Q: The target is DNA phosphorothioation-associated protein 4.

Target sequence: MTTSTDVRARRPQHYQALMVELQEEAGFGTFRDILIFAAAIGFRTGRRSSFTAAAGDPIRYEVLTAPVYSEALINMIAAASAKDDPEIMDDKRIEERIKIFEEYANGGLECIQEQVNIRHQSAALVVADLVTEALSDSGGATAASVEELLGRTTW

Starting nanobody, numbered sequentially along its chain: EVQLLESGGGEVQPGGSLRLSCAASGFTSSDDIMSWYRQAPGKQREWVSTIFSDGIALYAESVKGRFTISRDNAKNTLYLQMSSLRAEDTAVYYCAKFEIVEGSGYRDFYAYWGQGTLVTVKP

A model of the two together, with the target as the first chain:
């Protein structure tokens, strides 16, 4: 009957190896945190792309949004992406917001993979550089601090 | 740096009313979105309401018809008028401000959070 607990975020299959490397070497505790970071990078750089093939178990909305910063990020990405439709923020449209989030996360993973390929460096070093750029005034701080992006923000 | 300070929380009886305020200080952009969130003890925080800079307001289904969000741009203040309060509205209420600032070839998203104000609806 209820459908609110059925909304889930998928992980793109073609970046599964990158996500495993990030989890093992770059300090992310979960695939959830990797998707959140990737979505922030995708949004910052305007990189958004759809995908069809998903890896593993999709992440329940409640797990994805347990950190305060992640729900705020998902909501803001949706609001910015659908400026002509402010009702995208309605609680009945969570599935649409998660689809936008997934697409930006996919775009962010694409960006990270490109940097790994170009620099011939580990994903951990690429992430460290992206975090450093996000903290600088000239690189434009992301919508959240490094602590918020990495799940360290508390109330 | 933007700072947010909530006030107006307290204890009320069921069916009662409270008005929450959130004063924003510091440098701000004109393209912002302000929101209220709440977190009940032992539960995940949940979205309550959002107001856009042009005054369009949205509400979570659980509060529609009972809560009204508003903003005073001259005072840089966000409000939440709560009425017909119920025990399940007991929570710490947080103010959030979201800004998008466009740079050369990309955009930055900034999120600011207040420290929260407690609302208790007595059983």
């Amino acid at each position: 009957m209820t459908t609110s607990t059925d909304v889930r975020a998928r992980r793109p299959q073609h970046y599964q190896a990158l996500m495993v490397e990030l989890q093992e070497e770059a300090g992310f505790g979960t695939f959830r945190d990797i998707l959140i970071f990737a979505a922030a990078i995708g949004f910052r750089t305007g990189r958004r792309s759809s995908f069809t093939a998903a890896a593993g178990d999709p992440i329940r909305y409640e797990v994805l949004t347990a950190p305060v910063y992640s729900e705020a990020l998902i909501n803001m990405i949706a609001a910015a992406s659908a400026k002509d439709d402010p009702e995208i923020m309605d609680d009945k449209r969570i599935e649409e917001r998660i689809k936008i989030f997934e697409e930006y996360a996919n775009g962010g993973l694409e960006c990270i993979q490109e940097q790994v390929n170009i620099r011939h460096q580990s994903a951990a070093l690429v992430v460290a550089d992206l975090v450093t750029e996000a903290l600088s005034d000239s690189g434009g701080a992301t919508a959240a601090s490094v602590e918020e992006l990495l799940g360290r923000t508390t109330w | 740096e933007v700072q947010l300070l909530e006030s107006g929380g307290g204890e009320v009886q069921p069916g009662g009313s409270l008005r929450l305020s959130c004063a924003a200080s510091g440098f701000t952009s004109s393209d912002d979105i302000m929101s209220w969130y709440r977190q009940a003890p032992g539960k995940q925080r949940e979205w309550v309401s959002t107001i856009f800079s042009d005054g369009i307001a949205l509400y979570a289904e659980s509060v529609k018809g009972r809560f009204t969000i508003s903003r005073d741009n001259a005072k840089n203040t966000l409000y939440l008028q709560m009425s017909s309060l119920r025990a399940e509205d007991t929570a710490v209420y947080y103010c959030a401000k979201f800004e998008i600032v466009e740079g050369s070839g990309y955009r930055d998203f900034y999120a600011y959070w207040g420290q929260g104000t407690l609302v208790t609806v007595k059983p």

A: Every structure and binding outcome here is computed rather than measured.

Q: With p.Arg107Glu in CDR3, is the binder predicted to become less sticky toward the target?

A: Yes, less sticky in the prediction. The binder's Arg107 rests against target Phe43 and hydrogen-bonds to target Tyr104 and the backbones of Phe43 and Arg44. The glutamate variant has no reliable pose. A shorter, negative side chain cannot donate arginine's hydrogen bonds, which may explain the loss. The starting sequence remains the working design.

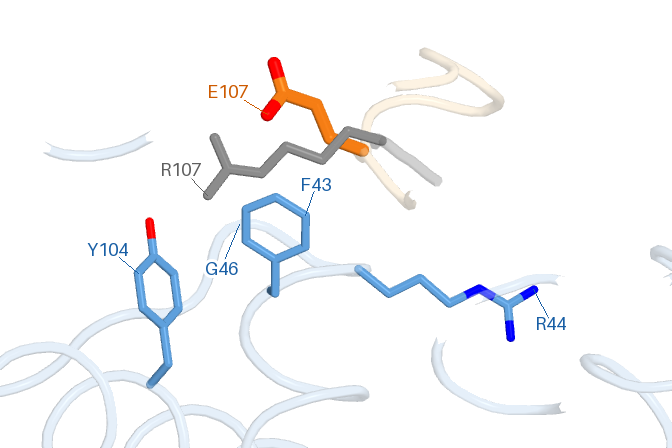
The change p.Arg107Glu, with the old side chain gray, the new one orange, and target Phe43, Arg44 and Tyr104 blue. Here and below, any dashes link polar atoms that lie close in one sampled model; the text counts only contacts that most of the models share.

Q: Does p.Phe98Trp, also in CDR3, strengthen the binder's modelled hold?

A: No, predicted binding gets weaker. The binder's Phe98 lies against Ala72 and Met76 on a target helix. With tryptophan the binder cannot be placed confidently, perhaps because the larger ring system does not fit there.

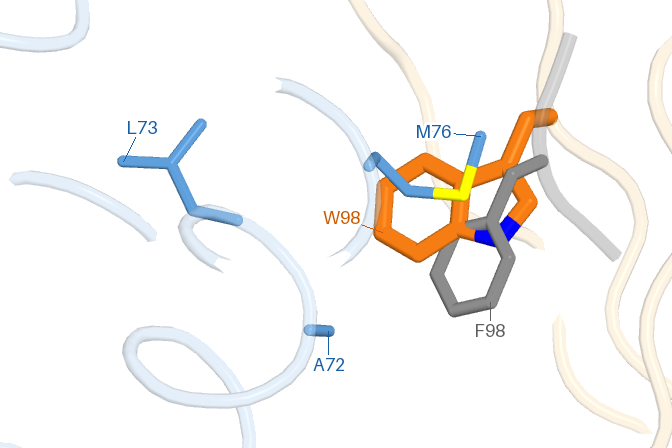
The change p.Phe98Trp beside target Ala72, Leu73 and Met76.

Q: Would p.Ile33Leu/p.Leu58Gln be expected to disrupt binding?

A: Yes, predicted binding suffers. Ile33 in CDR1 touches target Met76, and Leu58 in CDR2 sits against target Pro86, Glu87 and Met89. Reshaping one nonpolar side chain and making the other polar could spoil either patch, but the new pose is uncertain and neither change can be singled out.

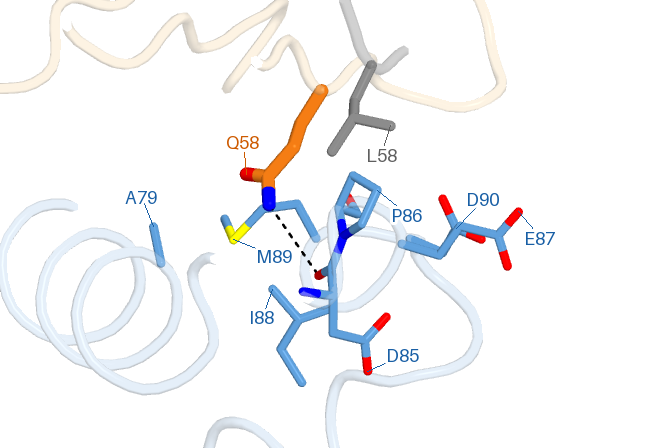
The change p.Leu58Gln near target Pro86, Glu87 and Met89.

Q: What is the predicted verdict on p.Asp108Val/p.Tyr110Phe in CDR3: tighter, looser or the same?

A: Looser, as modelled. The binder's Asp108 forms a salt bridge with target Arg44, and its Tyr110 contacts target Ala141. No trustworthy pose emerges for the variant. Valine cannot keep the charge pair, a plausible cost, though removing the tyrosine hydroxyl may also matter.

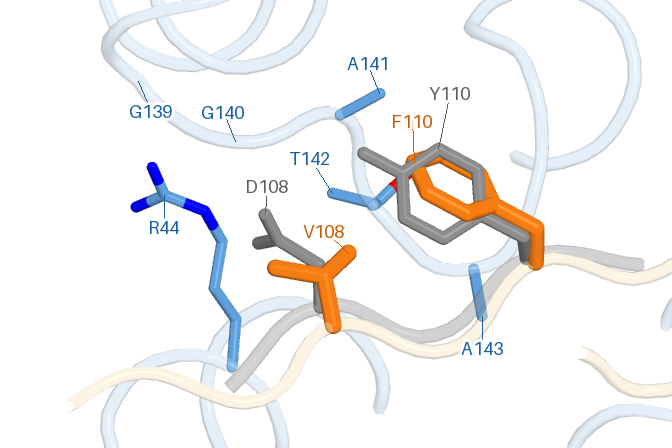
The changes p.Asp108Val/p.Tyr110Phe laid onto the earlier design's pose, with target Arg44 and Ala141.

Q: Is the binder expected to bind better or worse after p.Ile33Glu/p.Asp108Leu?

A: Worse, by the prediction. A charge replaces the binder's nonpolar contact with target Met76, while a nonpolar side chain replaces its charged partner for target Arg44. Both look like chemical mismatches, although without a dependable pose that remains an inference.

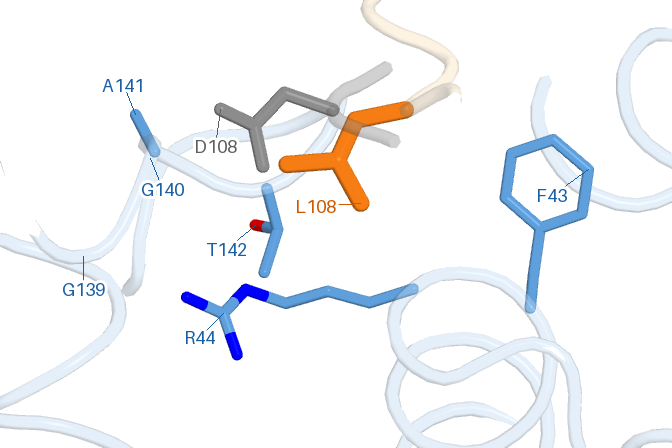
The change p.Asp108Leu overlaid on the earlier design's pose, near target Phe43 and Arg44.

Q: In the computational model, does p.Phe98Tyr/p.Asp108Asn tighten or loosen the complex?

A: It loosens the modelled complex, and the binder's placement becomes unclear. Tyrosine adds a hydroxyl to the ring that meets nonpolar target Ala72 and Met76. Asparagine keeps roughly aspartate's shape but lacks the charge that pairs with target Arg44. Either could be responsible.

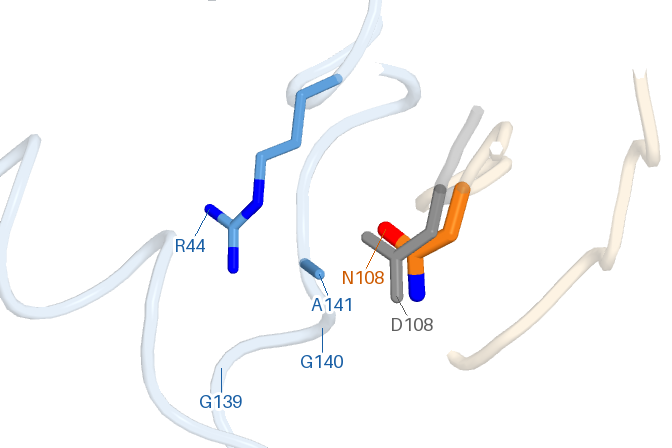
The change p.Asp108Asn laid onto the earlier design's pose, with target Arg44 and Ala141.

Q: Does p.Leu58Tyr/p.Ala111Ser make the binder less sticky in the prediction?

A: Yes, it is predicted to be less sticky. The binder's Leu58 fits against target Pro86, Glu87 and Met89, whereas Ala111 in CDR3 only grazes target Glu148. A bulky ring may suit the first site poorly, but the variant's contacts are unresolved and serine could contribute too.

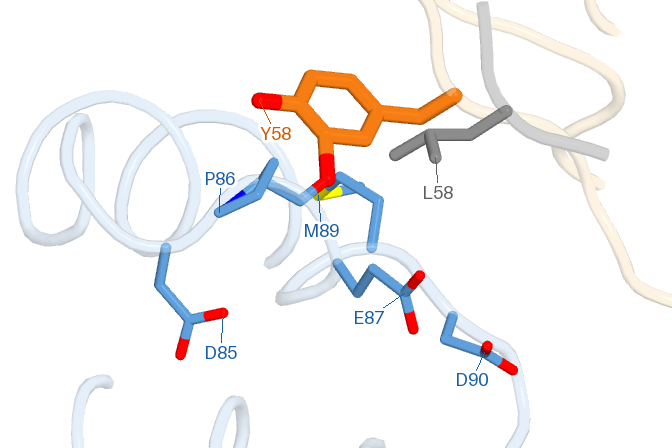
The change p.Leu58Tyr beside target Pro86, Glu87 and Met89.

Q: Does p.Phe52Leu in CDR2 strengthen the predicted grip?

A: No, the computed grip weakens. The binder's Phe52 leans on target Pro86, and aromatic faces often pair well with proline rings. Leucine is also nonpolar but lacks that flat face, possibly the reason no convincing pose appears.

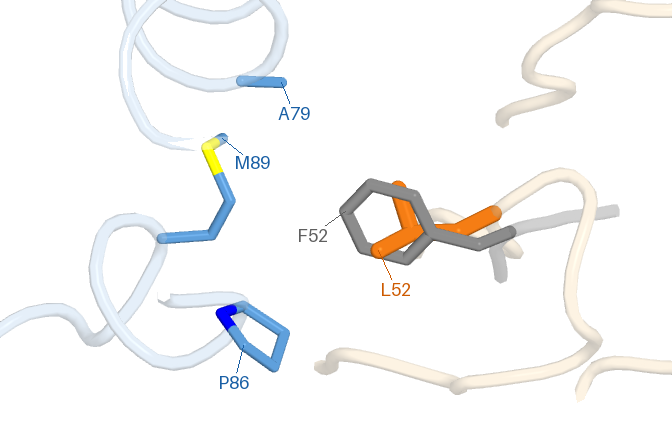
The change p.Phe52Leu with target Ala79, Pro86 and Met89.

Q: Would p.Arg107Tyr/p.Phe109Tyr in CDR3 disrupt modelled binding?

A: Yes, modelled binding is impaired. The binder's Arg107 supplies hydrogen bonds around target Phe43, and its Phe109 nestles among target Phe43, Leu73, Met76 and Ala143. The variant removes arginine's charged tip and may bury a hydroxyl among nonpolar groups. Its pose is too uncertain to separate these effects, and the working design is still the starting sequence.

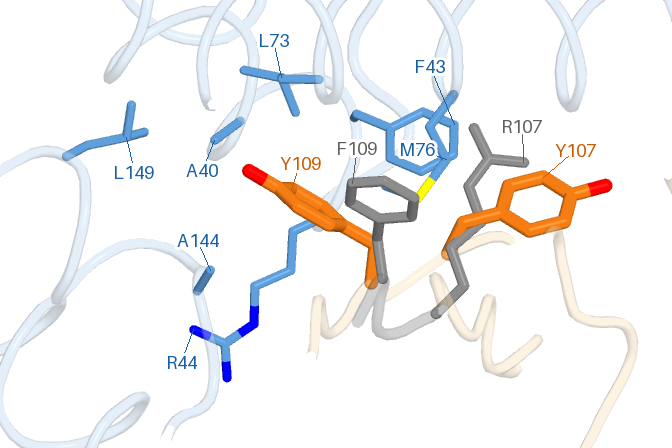
The changes p.Arg107Tyr/p.Phe109Tyr with target Phe43, Arg44, Leu73 and Met76.

Q: For p.Tyr106Glu/p.Ala111Leu, both in CDR3, is predicted binding tighter, looser or the same?

A: Much tighter in the prediction, and this becomes the working design. Where the binder's Tyr106 simply lies against target Arg44, Glu106 forms a salt bridge with it. The binder's Leu111 reaches target Ala72, replacing alanine's glancing contact with target Glu148. Charge pairing and added nonpolar packing both plausibly help, but the credit cannot be divided.

Other contacts shift as well. Binder Ile33, Tyr37 and Arg107 gain packing against target Ala79, Ala72 and Arg44, respectively, while binder Phe98 leaves target Ala72 and binder Ile100 leaves target Met76.

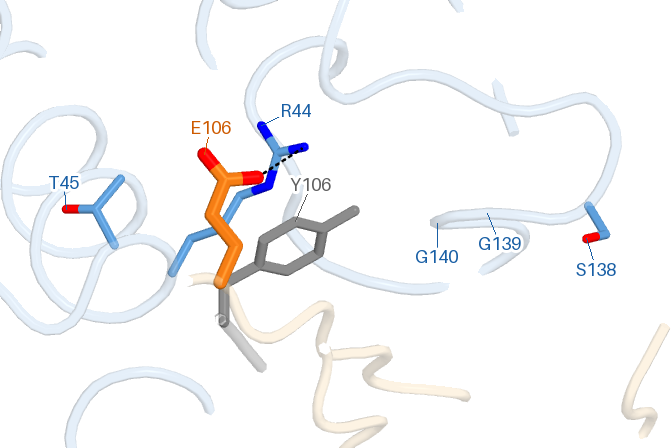
The change p.Tyr106Glu near target Arg44 and Thr45.

Q: From that working design, is binding expected to be better or worse after p.Ile33Leu?

A: Far worse, as computed. The binder's Ile33 spans target Met76 and Ala79, but leucine keeps only Met76, and binder Leu58 also loses target Glu87. Since the two side chains are the same size, isoleucine's branching near the backbone probably fits this helix better.

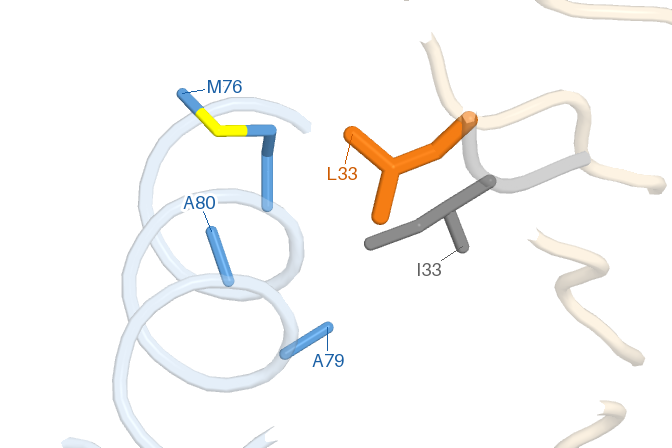
The change p.Ile33Leu beside target Met76, Ala79 and Ala80.

Q: Does p.Phe98Val/p.Ile100Asp in CDR3 tighten or loosen the modelled complex?

A: It greatly loosens the modelled complex, leaving no credible pose. In the working design, Phe98 contacts target Phe43 and Met76, and binder Ile100 also meets Phe43. Shrinking one side chain and charging the other likely strips nonpolar cover from this patch, in unknown shares.

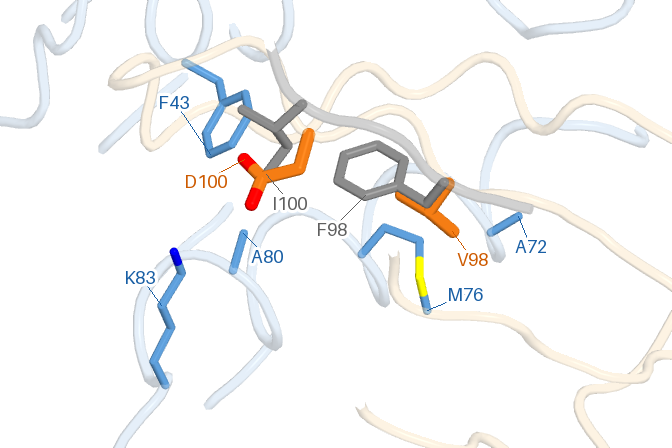
The changes p.Phe98Val/p.Ile100Asp overlaid on the earlier design's pose, with target Phe43 and Met76.

Q: With p.Leu111Glu, is the binder expected to be less sticky?

A: Yes, far less sticky by the prediction. The binder's Leu111 sits against target Ala72, whose methyl group offers nothing to a charge. The variant cannot be positioned reliably, but the cost of drawing a carboxylate out of water is a reasonable explanation.

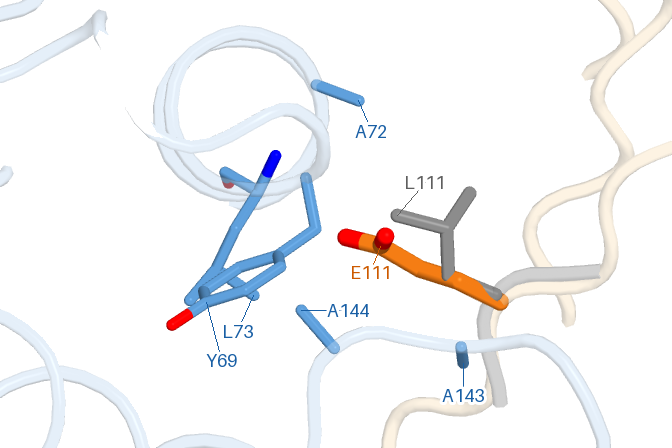
The change p.Leu111Glu laid onto the earlier design's pose, near target Tyr69, Ala72 and Leu73.

Q: Does p.Gly105Arg in CDR3 strengthen the computed hold on the target?

A: Yes, it strengthens predicted binding and joins the working design. The binder's Gly105 only brushes target Thr45, and arginine makes no consistent target contact, so its own contacts do not explain the gain. Neighbouring Glu106 now touches target Thr45, suggesting that replacing flexible glycine may settle the loop.

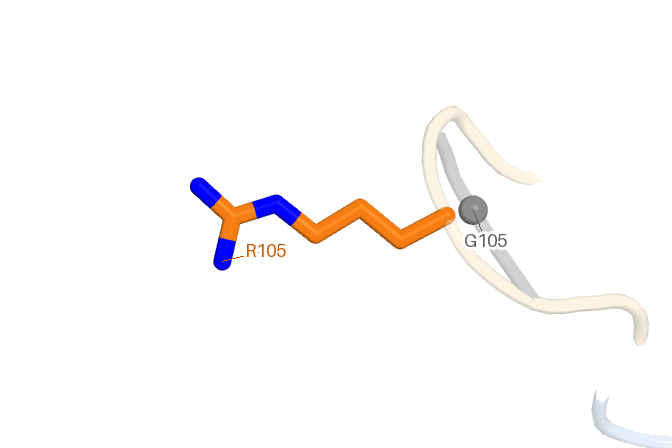
The change p.Gly105Arg, with no target residue close enough to be drawn.

Q: Would p.Leu58Tyr on its own disrupt predicted binding?

A: Yes, predicted binding drops sharply. The binder's Tyr58 keeps target Pro86 and adds a hydrogen bond to the backbone of target Lys83, but gives up leucine's contacts with target Glu87 and Met89. Binder Gln44 also loses a hydrogen bond to target Thr65, and binder Glu106 slips off target Thr45. The new bond apparently cannot repay those losses.

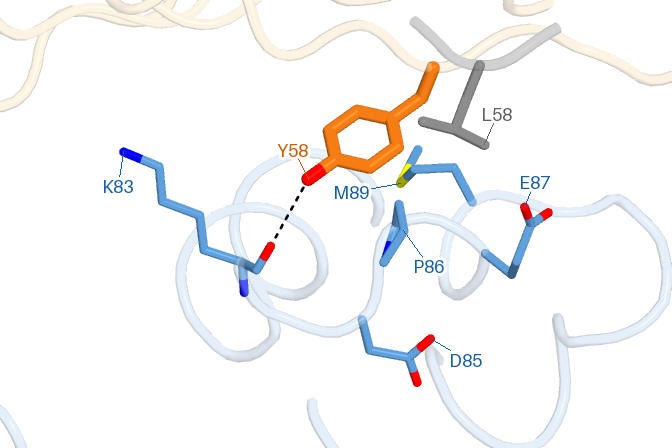
The change p.Leu58Tyr with target Lys83, Pro86, Glu87 and Met89.

Q: What is the modelled verdict on p.Phe109Leu: tighter, looser or the same?

A: Much looser, as predicted. In the working design, Phe109 lies among target Ala40, Phe43, Arg44, Leu73 and Trp155, and its backbone hydrogen-bonds to that of Trp155. Leucine retains only Phe43. Binder Phe98 also loses target Phe43, and binder Glu106 loses target Thr45, so the ring seems both to fill a pocket and to brace the loop.

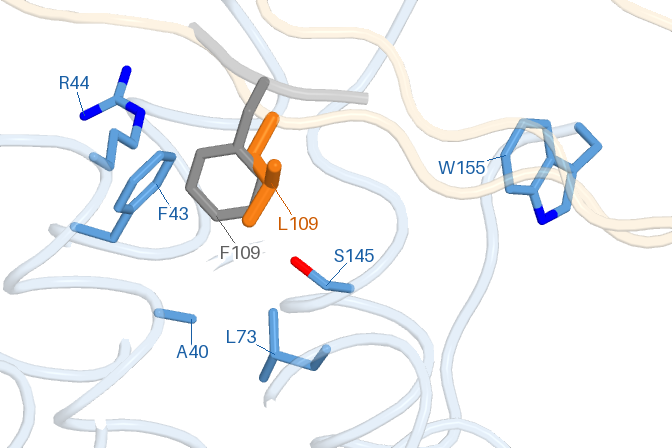
The change p.Phe109Leu among target Ala40, Phe43, Arg44, Leu73 and Trp155.

Q: Would the binder be predicted to bind better or worse after p.Leu58Tyr/p.Glu106Tyr?

A: Far worse in the model. The binder's Tyr106 touches target Arg44 and Thr45 but lacks glutamate's salt bridge, although it removes a negative charge near target Glu133. The binder's Tyr58 keeps target Pro86 and Met89 but not Glu87. Binder Phe52 and Ile56 both leave target Pro86, with Phe52 meeting target Lys83 instead. Because p.Leu58Tyr is already very costly alone, the effect of position 106 is unclear.

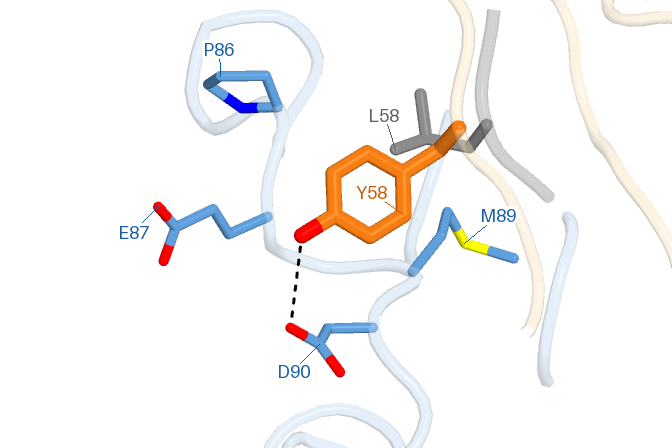
The change p.Leu58Tyr near target Pro86, Glu87, Met89 and Asp90.

Q: In the computational model, does p.Phe98Gln tighten or loosen the complex?

A: It loosens the modelled complex a great deal. The binder's Phe98 covers target Phe43 and Met76, and a flexible polar amide is probably a poor substitute against those greasy side chains. The variant yields no pose firm enough to show new contacts.

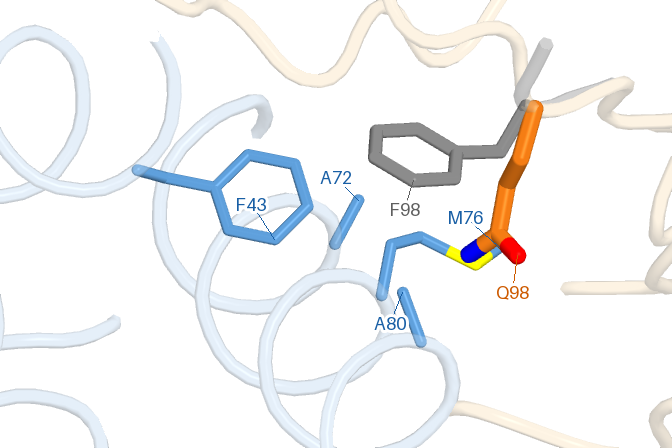
The change p.Phe98Gln overlaid on the earlier design's pose, beside target Phe43 and Met76.

Q: Which design comes out best overall?

A: The one carrying p.Gly105Arg/p.Tyr106Glu/p.Ala111Leu. It is predicted to bind far better than the start, with moderate confidence in its interface.

Its sequence: EVQLLESGGGEVQPGGSLRLSCAASGFTSSDDIMSWYRQAPGKQREWVSTIFSDGIALYAESVKGRFTISRDNAKNTLYLQMSSLRAEDTAVYYCAKFEIVEGSRERDFYLYWGQGTLVTVKP

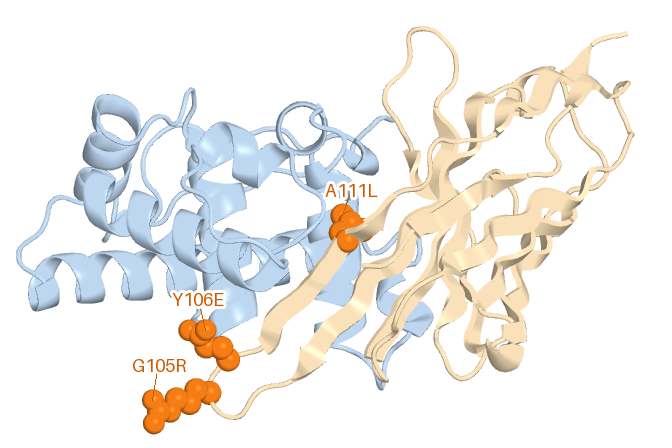
The whole final complex, with the target pale blue, the binder pale orange and the side chains that differ from the start as orange spheres.

Q: What does this target want from a binder?

A: The predictions favor a closely fitted nonpolar core on the target's helices. That means phenylalanine at binder positions 98 and 109 around target Phe43, isoleucine at 33 against target Met76 and Ala79, and a nonpolar side chain such as leucine at 111 over target Ala72. At the patch around target Pro86, they favor binder Phe52 and Leu58.

Around the core, the favored design pairs acidic binder residues 106 and 108 with target Arg44, though neither is changed alone, and keeps binder Arg107 for hydrogen bonding. Arginine is preferred over glycine at binder position 105, perhaps indirectly. The framework also makes contacts whose importance is untested, including Tyr37 with target Asn75 and Lys64 with target Asp90.

The predictions argue against putting polar or charged groups in the core, reversing the charge at binder position 107, or trading packing for a hydrogen bond at 58. Even mild swaps, such as leucine at binder positions 33, 52 or 109 or tryptophan at 98, lower predicted binding, so side-chain shape appears to matter here along with nonpolar character.